Biochemist: The target is a bacterial mRNA interferase, an enzyme that cleaves messenger RNA, and the binder is a nanobody.

The target sequence is: MLIPKRGDMYVADLGQGIGSEQANERPVVIIQNNKGNHYADTTIIVPITSQMKAQLPNHVIIHYGILTKYQGCVLTEQIRTISVLRLKKYIGRLSEKDIRRIEKALRISLDMDNKGLK

The starting nanobody is: QVQLQESGGGLVQPGGSLRLSCAASGTTIRLNVMGWYRQAPGKERELVASILQFFPPEYAESVEGRFTISRDNVKNTLYLQMNSLKPEDTAMYYCRDHDTGSWGQGTQVTVSS

The two are predicted to dock like this:
């Protein structure tokens, strides 16, 4: 059984989407904690797009590849739970620095540092 | 069994162009990290270009703007278009499938006046 790890990148089939949802076959980053990844049939991901996006604090530009020139934008606002069966191919692992940048961006997307819940 | 077969090398004058092909069998290259490497006599093998679907291609600084990596997923074939060739591009060129670790046997490119 495939057991993804936090910080791994995979090609995943996200299925059909509506509007601006990231959909279909595309790269994703695994962000679920590894206890969850070990015991669950689902994982939590954020998608990657090569499309130019406005610079927002909840978006993270990453570089990957043999020469570290592959460039992608991680869209933390499009966080999603998926079945591990949607993971098609392992394509690499992010650096600890990039994982921490994604963690900061997730806090922004989820308003996690706001102590006054509405 | 994975097999990679390069072709398209040859002798060309400076400023000329060549297109290399790498036909793959026993693997589907669409989602793999594929690359072209070259090795000149007495030198170490070096990456020239690499491609992974969903990301822009990578190029070595020495070939950027002159070489273009691409692939045809229907033919399961990787390409390297080499323009504005220089004598320092003379080398044996190899195709690699990084996911399987496989190499082709190489195709010779010789650029001389």
């Amino acid at each position: 059984m495939l057991i993804p790890k936090r910080g791994d990148m995979y090609v995943a089939d996200l299925g059909q989407g509506i509007g601006s949802e990231q959909a279909n076959e595309r790269p994703v980053v695994i962000i679920q904690n590894n206890k969850g990844n070990h015991y669950a049939d689902t994982t939590i991901i954020v998608p990657i797009t090569s499309q130019m996006k406005a610079q927002l604090p909840n978006h993270v530009i990453i570089h990957y590849g043999i020469l570290t020139k592959y460039q992608g934008c991680v869209l933390t606002e499009q966080i999603r739970t998926i079945s591990v069966l949607r993971l098609k191919k392992y394509i690499g692992r992010l650096s600890e620095k990039d994982i921490r940048r994604i963690e900061k961006a997730l806090r922004i997307s989820l308003d996690m540092d706001n102590k006054g819940l509405k | 069994q994975v097999q990679l077969q390069e072709s398209g090398g040859g002798l060309v004058q400076p400023g000329g162009s060549l297109r290399l092909s790498c036909a793959a069998s026993g693997t589907t290259i669409r989602l793999n990290v594929m690359g072209w490497y070259r090795q000149a006599p007495g030198k170490e093998r070096e990456l020239v270009a690499s491609i992974l679907q969903f990301f822009p291609p990578e190029y070595a600084e020495s070939v950027e703007g002159r070489f273009t990596i691409s692939r045809d997923n229907v033919k399961n074939t990787l390409y390297l278009q080499m323009n504005s060739l220089k004598p320092e591009d003379t080398a044996m060129y190899y195709c690699r499938d990084h996911d399987t670790g496989s190499w082709g046997q190489g195709t010779q490119v010789t650029v001389s006046s």

Where does the nanobody sit?

Structural biologist: It is modelled against the target's loop from G65 to K69 and nearby strand residues, including V11, E25 to P27, Y64, Y70, K89 and I91. Numbering is sequential along each chain and follows no antibody scheme. All structures and outcomes here are computed rather than measured.

Biochemist: The first trial is E58K, in CDR2. What does the glutamate touch, and how does lysine compare?

Structural biologist: E58 lies against the target's loop and Y70, hydrogen bonding to the backbone of I66, L67, T68 and K69. With lysine, predicted affinity falls sharply, and the nanobody can no longer be placed reliably. A carboxylate can accept hydrogen bonds from several backbone NH groups at once. Lysine cannot, so the mutation probably removes an anchor.

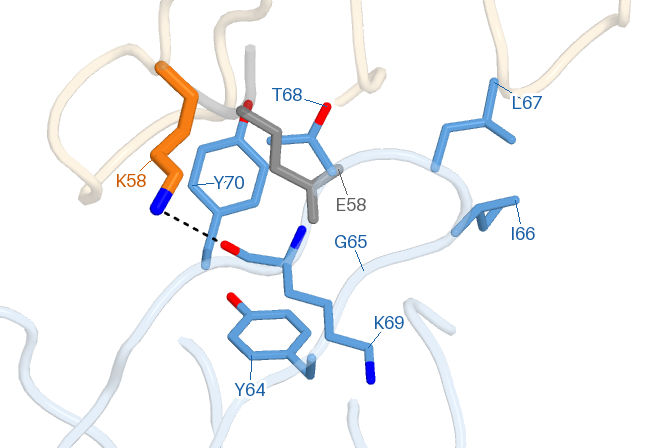
E58K beside target residues Y64 to Y70, with the old side chain gray, the new one orange and the target's residues blue. Here and below, any dashes link polar atoms that lie close in one sampled model; only those that persist from model to model count as bonds in the text.

Biochemist: Back on the starting design, what about L52R in CDR2?

Structural biologist: L52 rests on the target's Y70 and I91 and makes a backbone hydrogen bond to Y70. Arginine is computed to be very unfavorable. No dependable pose emerges, but a charged group is likely a poor match for that hydrophobic patch.

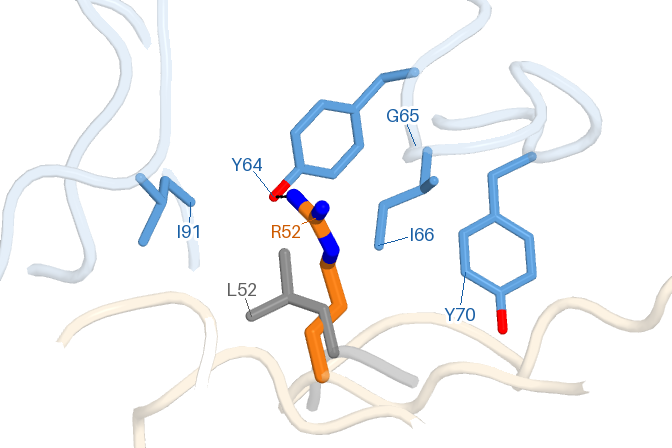
L52R with nearby target residues, including Y64, Y70 and I91.

Biochemist: How does N32H, in CDR1, fare?

Structural biologist: N32 hydrogen bonds to the target's K89. Predicted affinity is about unchanged, so the starting design remains the running best. Histidine only grazes K89, and the binder's D99 stops packing against that lysine. The asparagine's hydrogen bond appears dispensable.

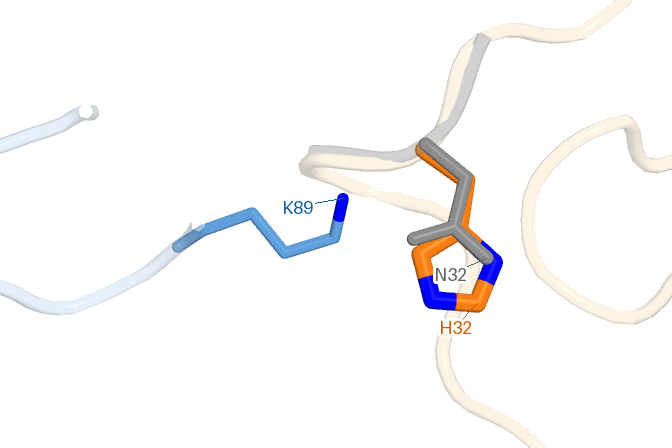
N32H next to the target's K89.

Biochemist: What happens with the pair L31I/E58K?

Structural biologist: L31, in CDR1, sits against the target's V11 and K89, while E58 holds the target loop's backbone. The pair is far inferior by the score and yields no trustworthy pose. E58K did the same alone, so this says little about L31I.

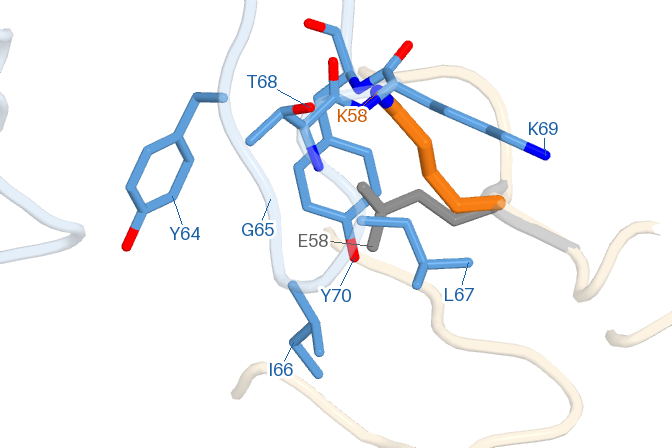
E58K from the double variant, laid onto the earlier design's pose beside target residues Y64 to Y70.

Biochemist: And R30H/N32D, both in CDR1?

Structural biologist: R30 forms a salt bridge with the target's E25, and N32 has its hydrogen bond to the target's K89. Together the mutations are expected to hurt badly, and the binding geometry becomes uncertain. Histidine is shorter than arginine and mostly neutral, so losing the salt bridge is a plausible cause, but neither mutation is tested alone.

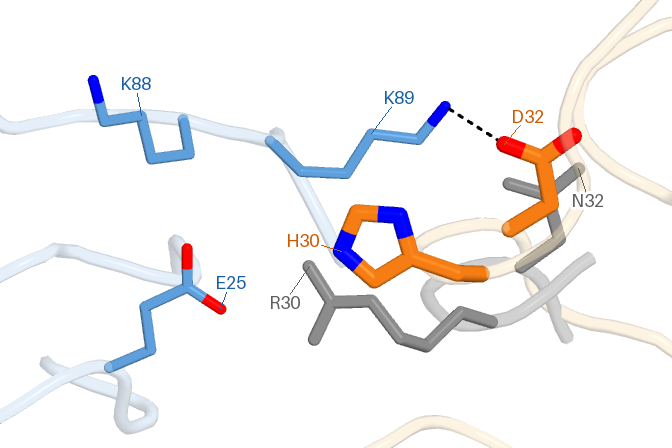
R30H/N32D with the target's E25, K88 and K89.

Biochemist: What does L31I do by itself?

Structural biologist: It replaces the leucine lying on the target's V11 and K89. The modelled interaction gets much weaker, with no reliable placement to inspect. Isoleucine is similarly hydrophobic but branches closer to the backbone, so shape probably matters here, either for the contact or for the conformation of CDR1.

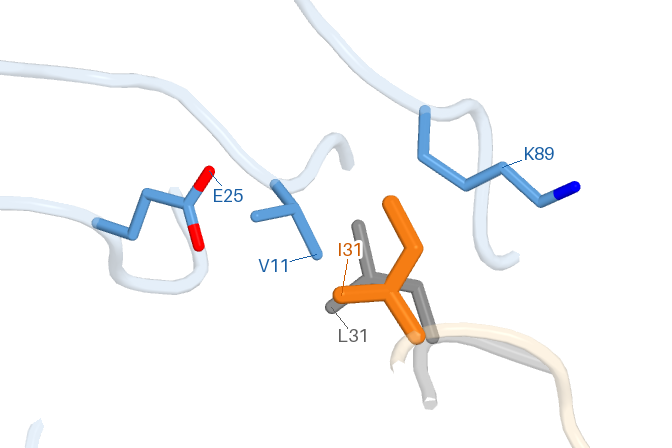
L31I near the target's V11, E25 and K89.

Biochemist: What about P56N, in CDR2?

Structural biologist: P56 only brushes the target's Y70 and Q71. Predicted affinity rises, and this variant becomes the running best. Asparagine makes just a glancing contact with Y70, so the contacts don't explain the gain. Removing proline's constraint may let CDR2 settle more comfortably.

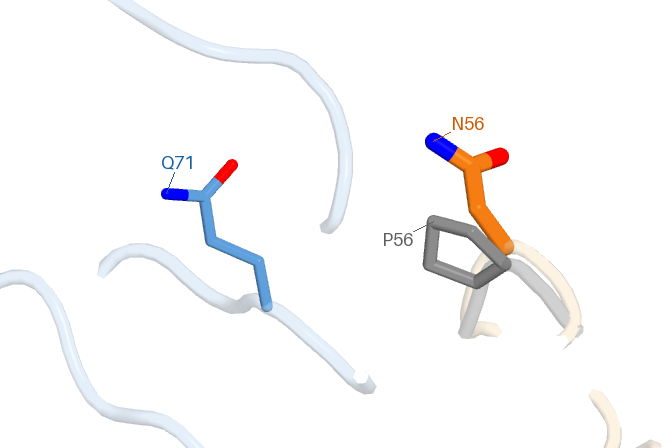
P56N beside the target's Q71.

Biochemist: With N56 in place, how does Y59N compare?

Structural biologist: Y59, in CDR2, makes a backbone hydrogen bond to the target's K69. The variant is about level by the score and is not kept. That bond survives, as suits an interaction that needs no particular side chain. The salt bridge from the binder's E64 to K69 disappears at little apparent cost.

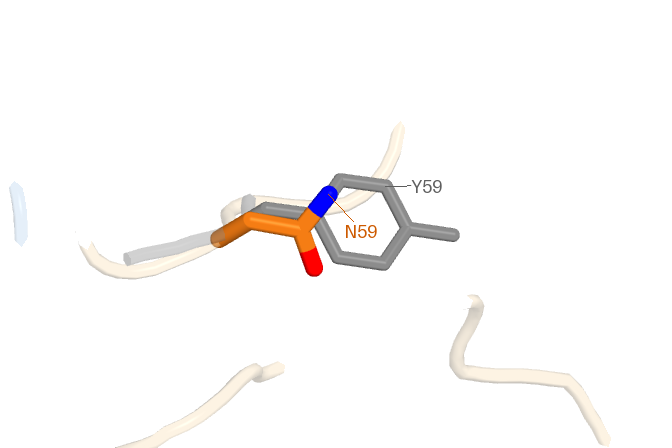
Y59N, with no target residue close enough to be drawn.

Biochemist: What comes of V33L, in CDR1?

Structural biologist: V33 scarcely reaches the target's I66 and Y70. Leucine is expected to help, and it joins N56 in the running best. It packs against both residues, and the binder's S50 gains a backbone hydrogen bond to Y70. The longer hydrophobic side chain seems to fill space that valine leaves open.

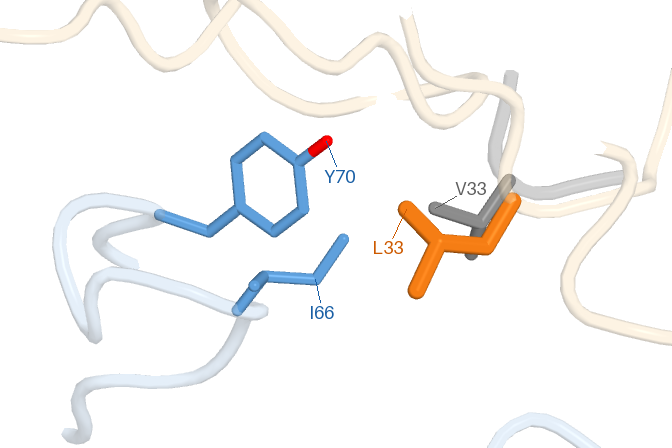
V33L with the target's I66 and Y70.

Biochemist: On that background, what does L52K do?

Structural biologist: L52 now lies against the target's Y64 and Y70, still with its backbone bond to Y70. Predicted affinity falls steeply. Lysine keeps that bond and touches Y70 and I91, but leaves Y64. Backbone hydrogen bonds are also lost from the binder's S50 to the target's Y70, and from the binder's F54 to the target's own S50. As with arginine, placing a charge among nonpolar groups is probably costly.

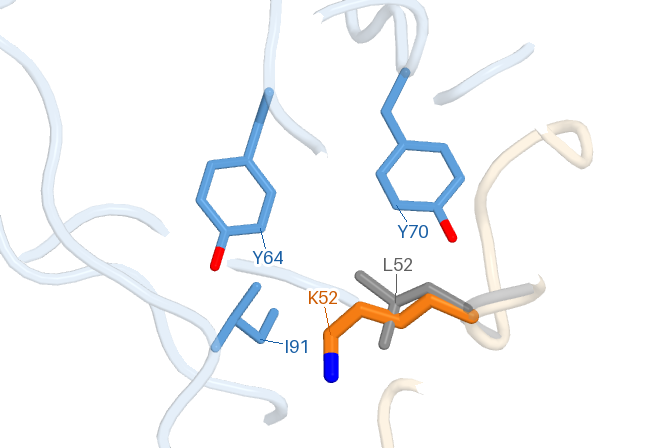
L52K among the target's Y64, Y70 and I91.

Biochemist: And L33P?

Structural biologist: L33 is seated on the target's I66 and Y70. Proline is computed to be unfavorable, so leucine stays. P33 has no lasting contact with the target. Although the binder's L52 picks up I91, its S50 loses the backbone bond to Y70 and its E58 stops packing against I66. Proline likely lacks the reach, and it may also distort the backbone.

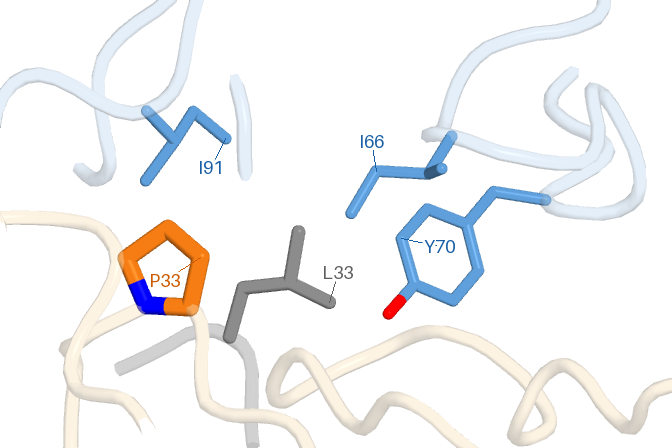
L33P near the target's I66, Y70 and I91.

Biochemist: How does L52W turn out?

Structural biologist: Again the leucine starts against the target's Y64 and Y70. Tryptophan is far inferior by the score. Yet it keeps those contacts and adds I91, while the binder's F55 gains the target's S50 and G72. The contacts don't account for the loss, though the bulky ring may strain the fit. Taken with arginine and lysine, this suggests that the position suits a nonpolar side chain of about leucine's size.

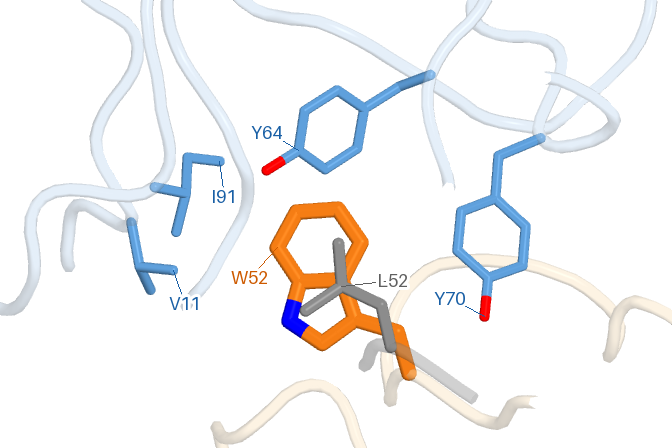
L52W with the target's V11, Y64, Y70 and I91.

Biochemist: What about F54Y, also in CDR2?

Structural biologist: F54 covers the target's V11, E25, R26 and P27 and has a backbone hydrogen bond to the target's S50. The modelled interaction gets stronger, and Y54 is carried forward with L33 and N56. Tyrosine gives up the V11 and S50 contacts but stays on E25, R26 and P27 and adds a hydrogen bond to E25. Its hydroxyl probably offers the glutamate a partner while the ring preserves most of the packing.

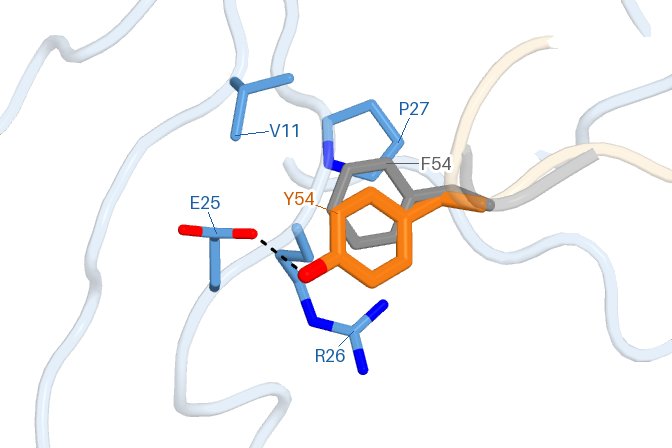
F54Y beside the target's V11, E25, R26 and P27.

Biochemist: Over in CDR3, what is the effect of D99G?

Structural biologist: D99 forms a salt bridge with the target's K89. Glycine is expected to hurt a great deal. It makes no persistent target contact, and although the binder's Y54 now reaches V11, that does not compensate. The lost charge pair is the likely cause, perhaps along with a more flexible CDR3.

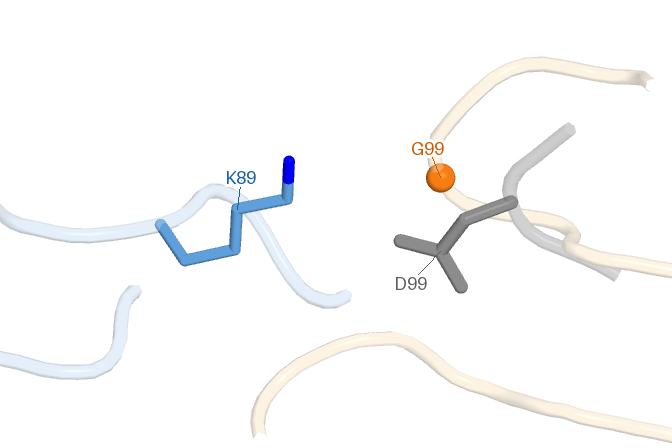
D99G next to the target's K89.

Biochemist: How does Y54Q compare with the running best?

Structural biologist: Y54 lies across the target's E25, R26 and P27, hydrogen bonded to E25. Glutamine is computed to be strongly unfavorable. It still touches R26 and P27, and hydrogen bonds to R26, the backbone of E25 and, through its own backbone, the target's S50. Its neighbors gain some packing, while the binder's S50 loses its backbone bond to Y70. Since phenylalanine and tyrosine both do better, polar contacts seem a poor substitute for an aromatic ring here.

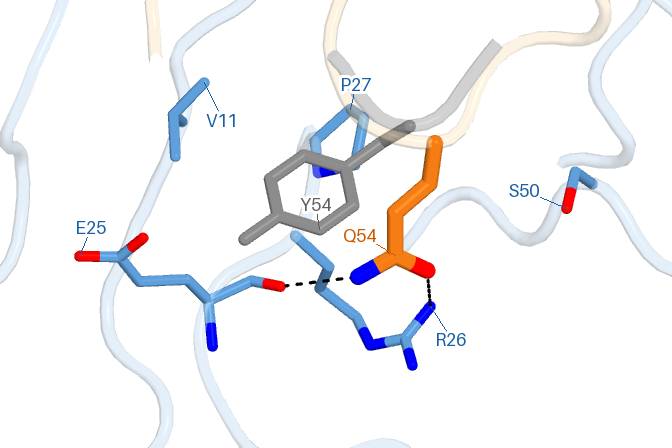
Y54Q with the target's V11, E25, R26, P27 and S50.

Biochemist: What happens with L33M/H98E?

Structural biologist: L33 contacts the target's I66 and Y70, and H98, in CDR3, also leans on I66. Predicted affinity rises, and both mutations enter the running best. Methionine keeps leucine's contacts and extends to the target's Y64, while E98 stays against I66. A longer, flexible side chain may fit the patch better, but the mutations arrive together, so neither can take the credit alone.

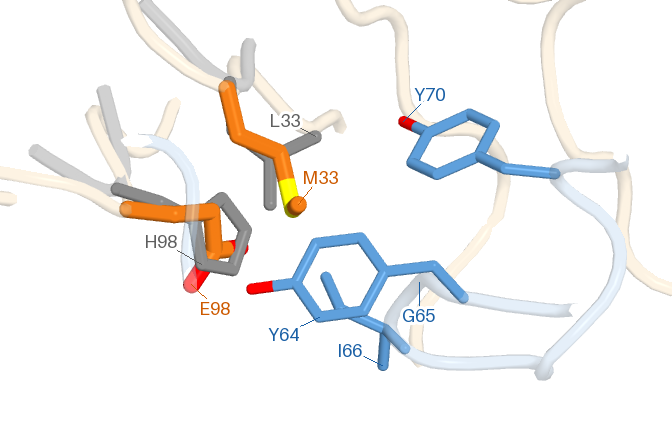
L33M/H98E near the target's Y64, G65, I66 and Y70.

Biochemist: What about M33V, which restores the starting residue while keeping E98?

Structural biologist: M33 spans the target's Y64, I66 and Y70. With valine, the modelled interaction gets much weaker. It loses Y64 and only skims the other two, which supports the idea that reach matters here. It does not settle whether methionine beats leucine, or what E98 contributes.

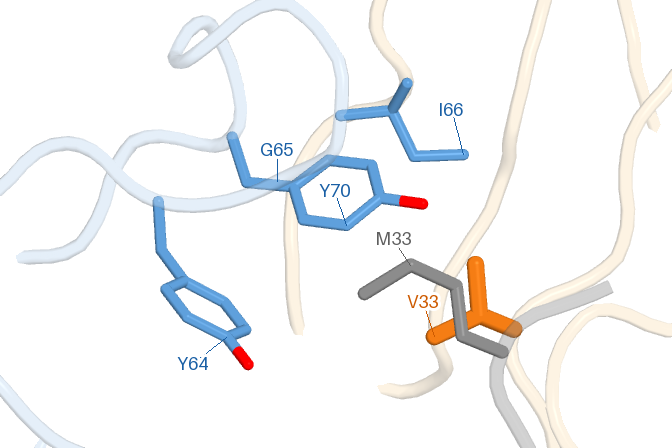
M33V beside the target's Y64, G65, I66 and Y70.

Biochemist: And Y59F?

Structural biologist: Y59 still has its backbone hydrogen bond to the target's K69. Predicted affinity holds roughly steady, so tyrosine stays. Phenylalanine makes the same bond, as asparagine does, suggesting that the backbone does the work at this position.

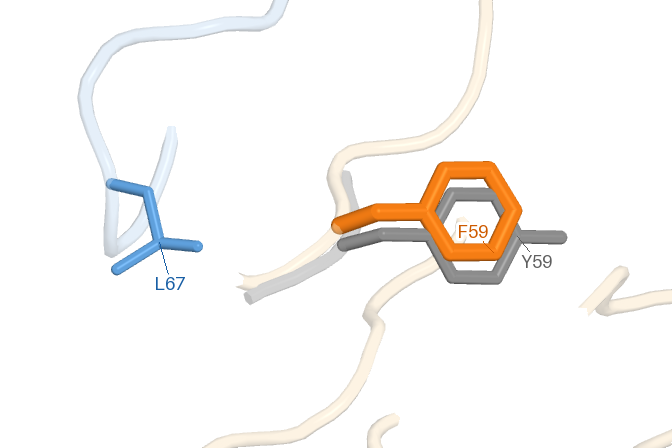
Y59F near the target's L67.

Biochemist: Which design is best overall?

Structural biologist: The one carrying V33M/F54Y/P56N/H98E, which is far superior to the start by the score and has a confidently predicted interface.

Its sequence is: QVQLQESGGGLVQPGGSLRLSCAASGTTIRLNMMGWYRQAPGKERELVASILQYFNPEYAESVEGRFTISRDNVKNTLYLQMNSLKPEDTAMYYCRDEDTGSWGQGTQVTVSS

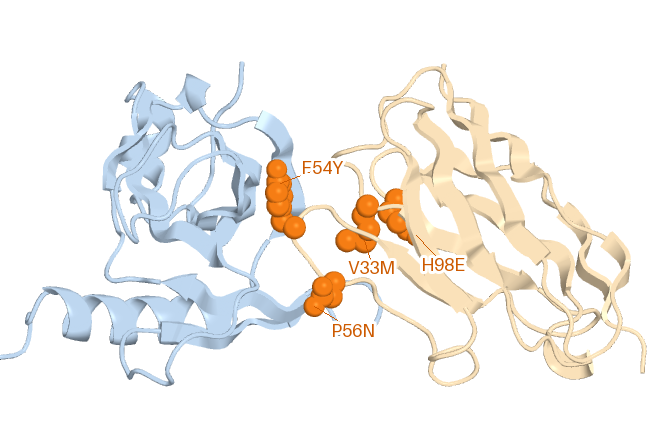
The whole final complex, with the target pale blue, the binder pale orange and the side chains of V33M/F54Y/P56N/H98E as orange spheres.

Biochemist: So what does this target want from a binder?

Structural biologist: The predictions favor a glutamate at binder position 58 to hold the backbone of the target's loop. Beside it, the target's Y64, I66 and Y70 call for well-fitted hydrophobic side chains: methionine or leucine at binder position 33, and leucine at 52. Binder position 54 does best with an aromatic ring over the target's E25 to P27, preferably tyrosine, which also hydrogen bonds to E25.

Around the target's K89, the predictions favor keeping the binder's L31 for packing and D99 for its salt bridge. The binder's R30, paired with E25, also looks worth keeping, though the evidence for it, as for E98, comes only from a double mutation. Asparagine is preferred to proline at 56, while 59 tolerates asparagine or phenylalanine and 32 tolerates histidine.

On the binder, they argue against lysine at 58, positive charge or extra bulk at 52, isoleucine at 31, valine or proline at 33, glutamine at 54 and glycine at 99. Added contacts alone do not ensure higher predicted affinity, and each side chain apparently has to suit its patch in both shape and chemistry.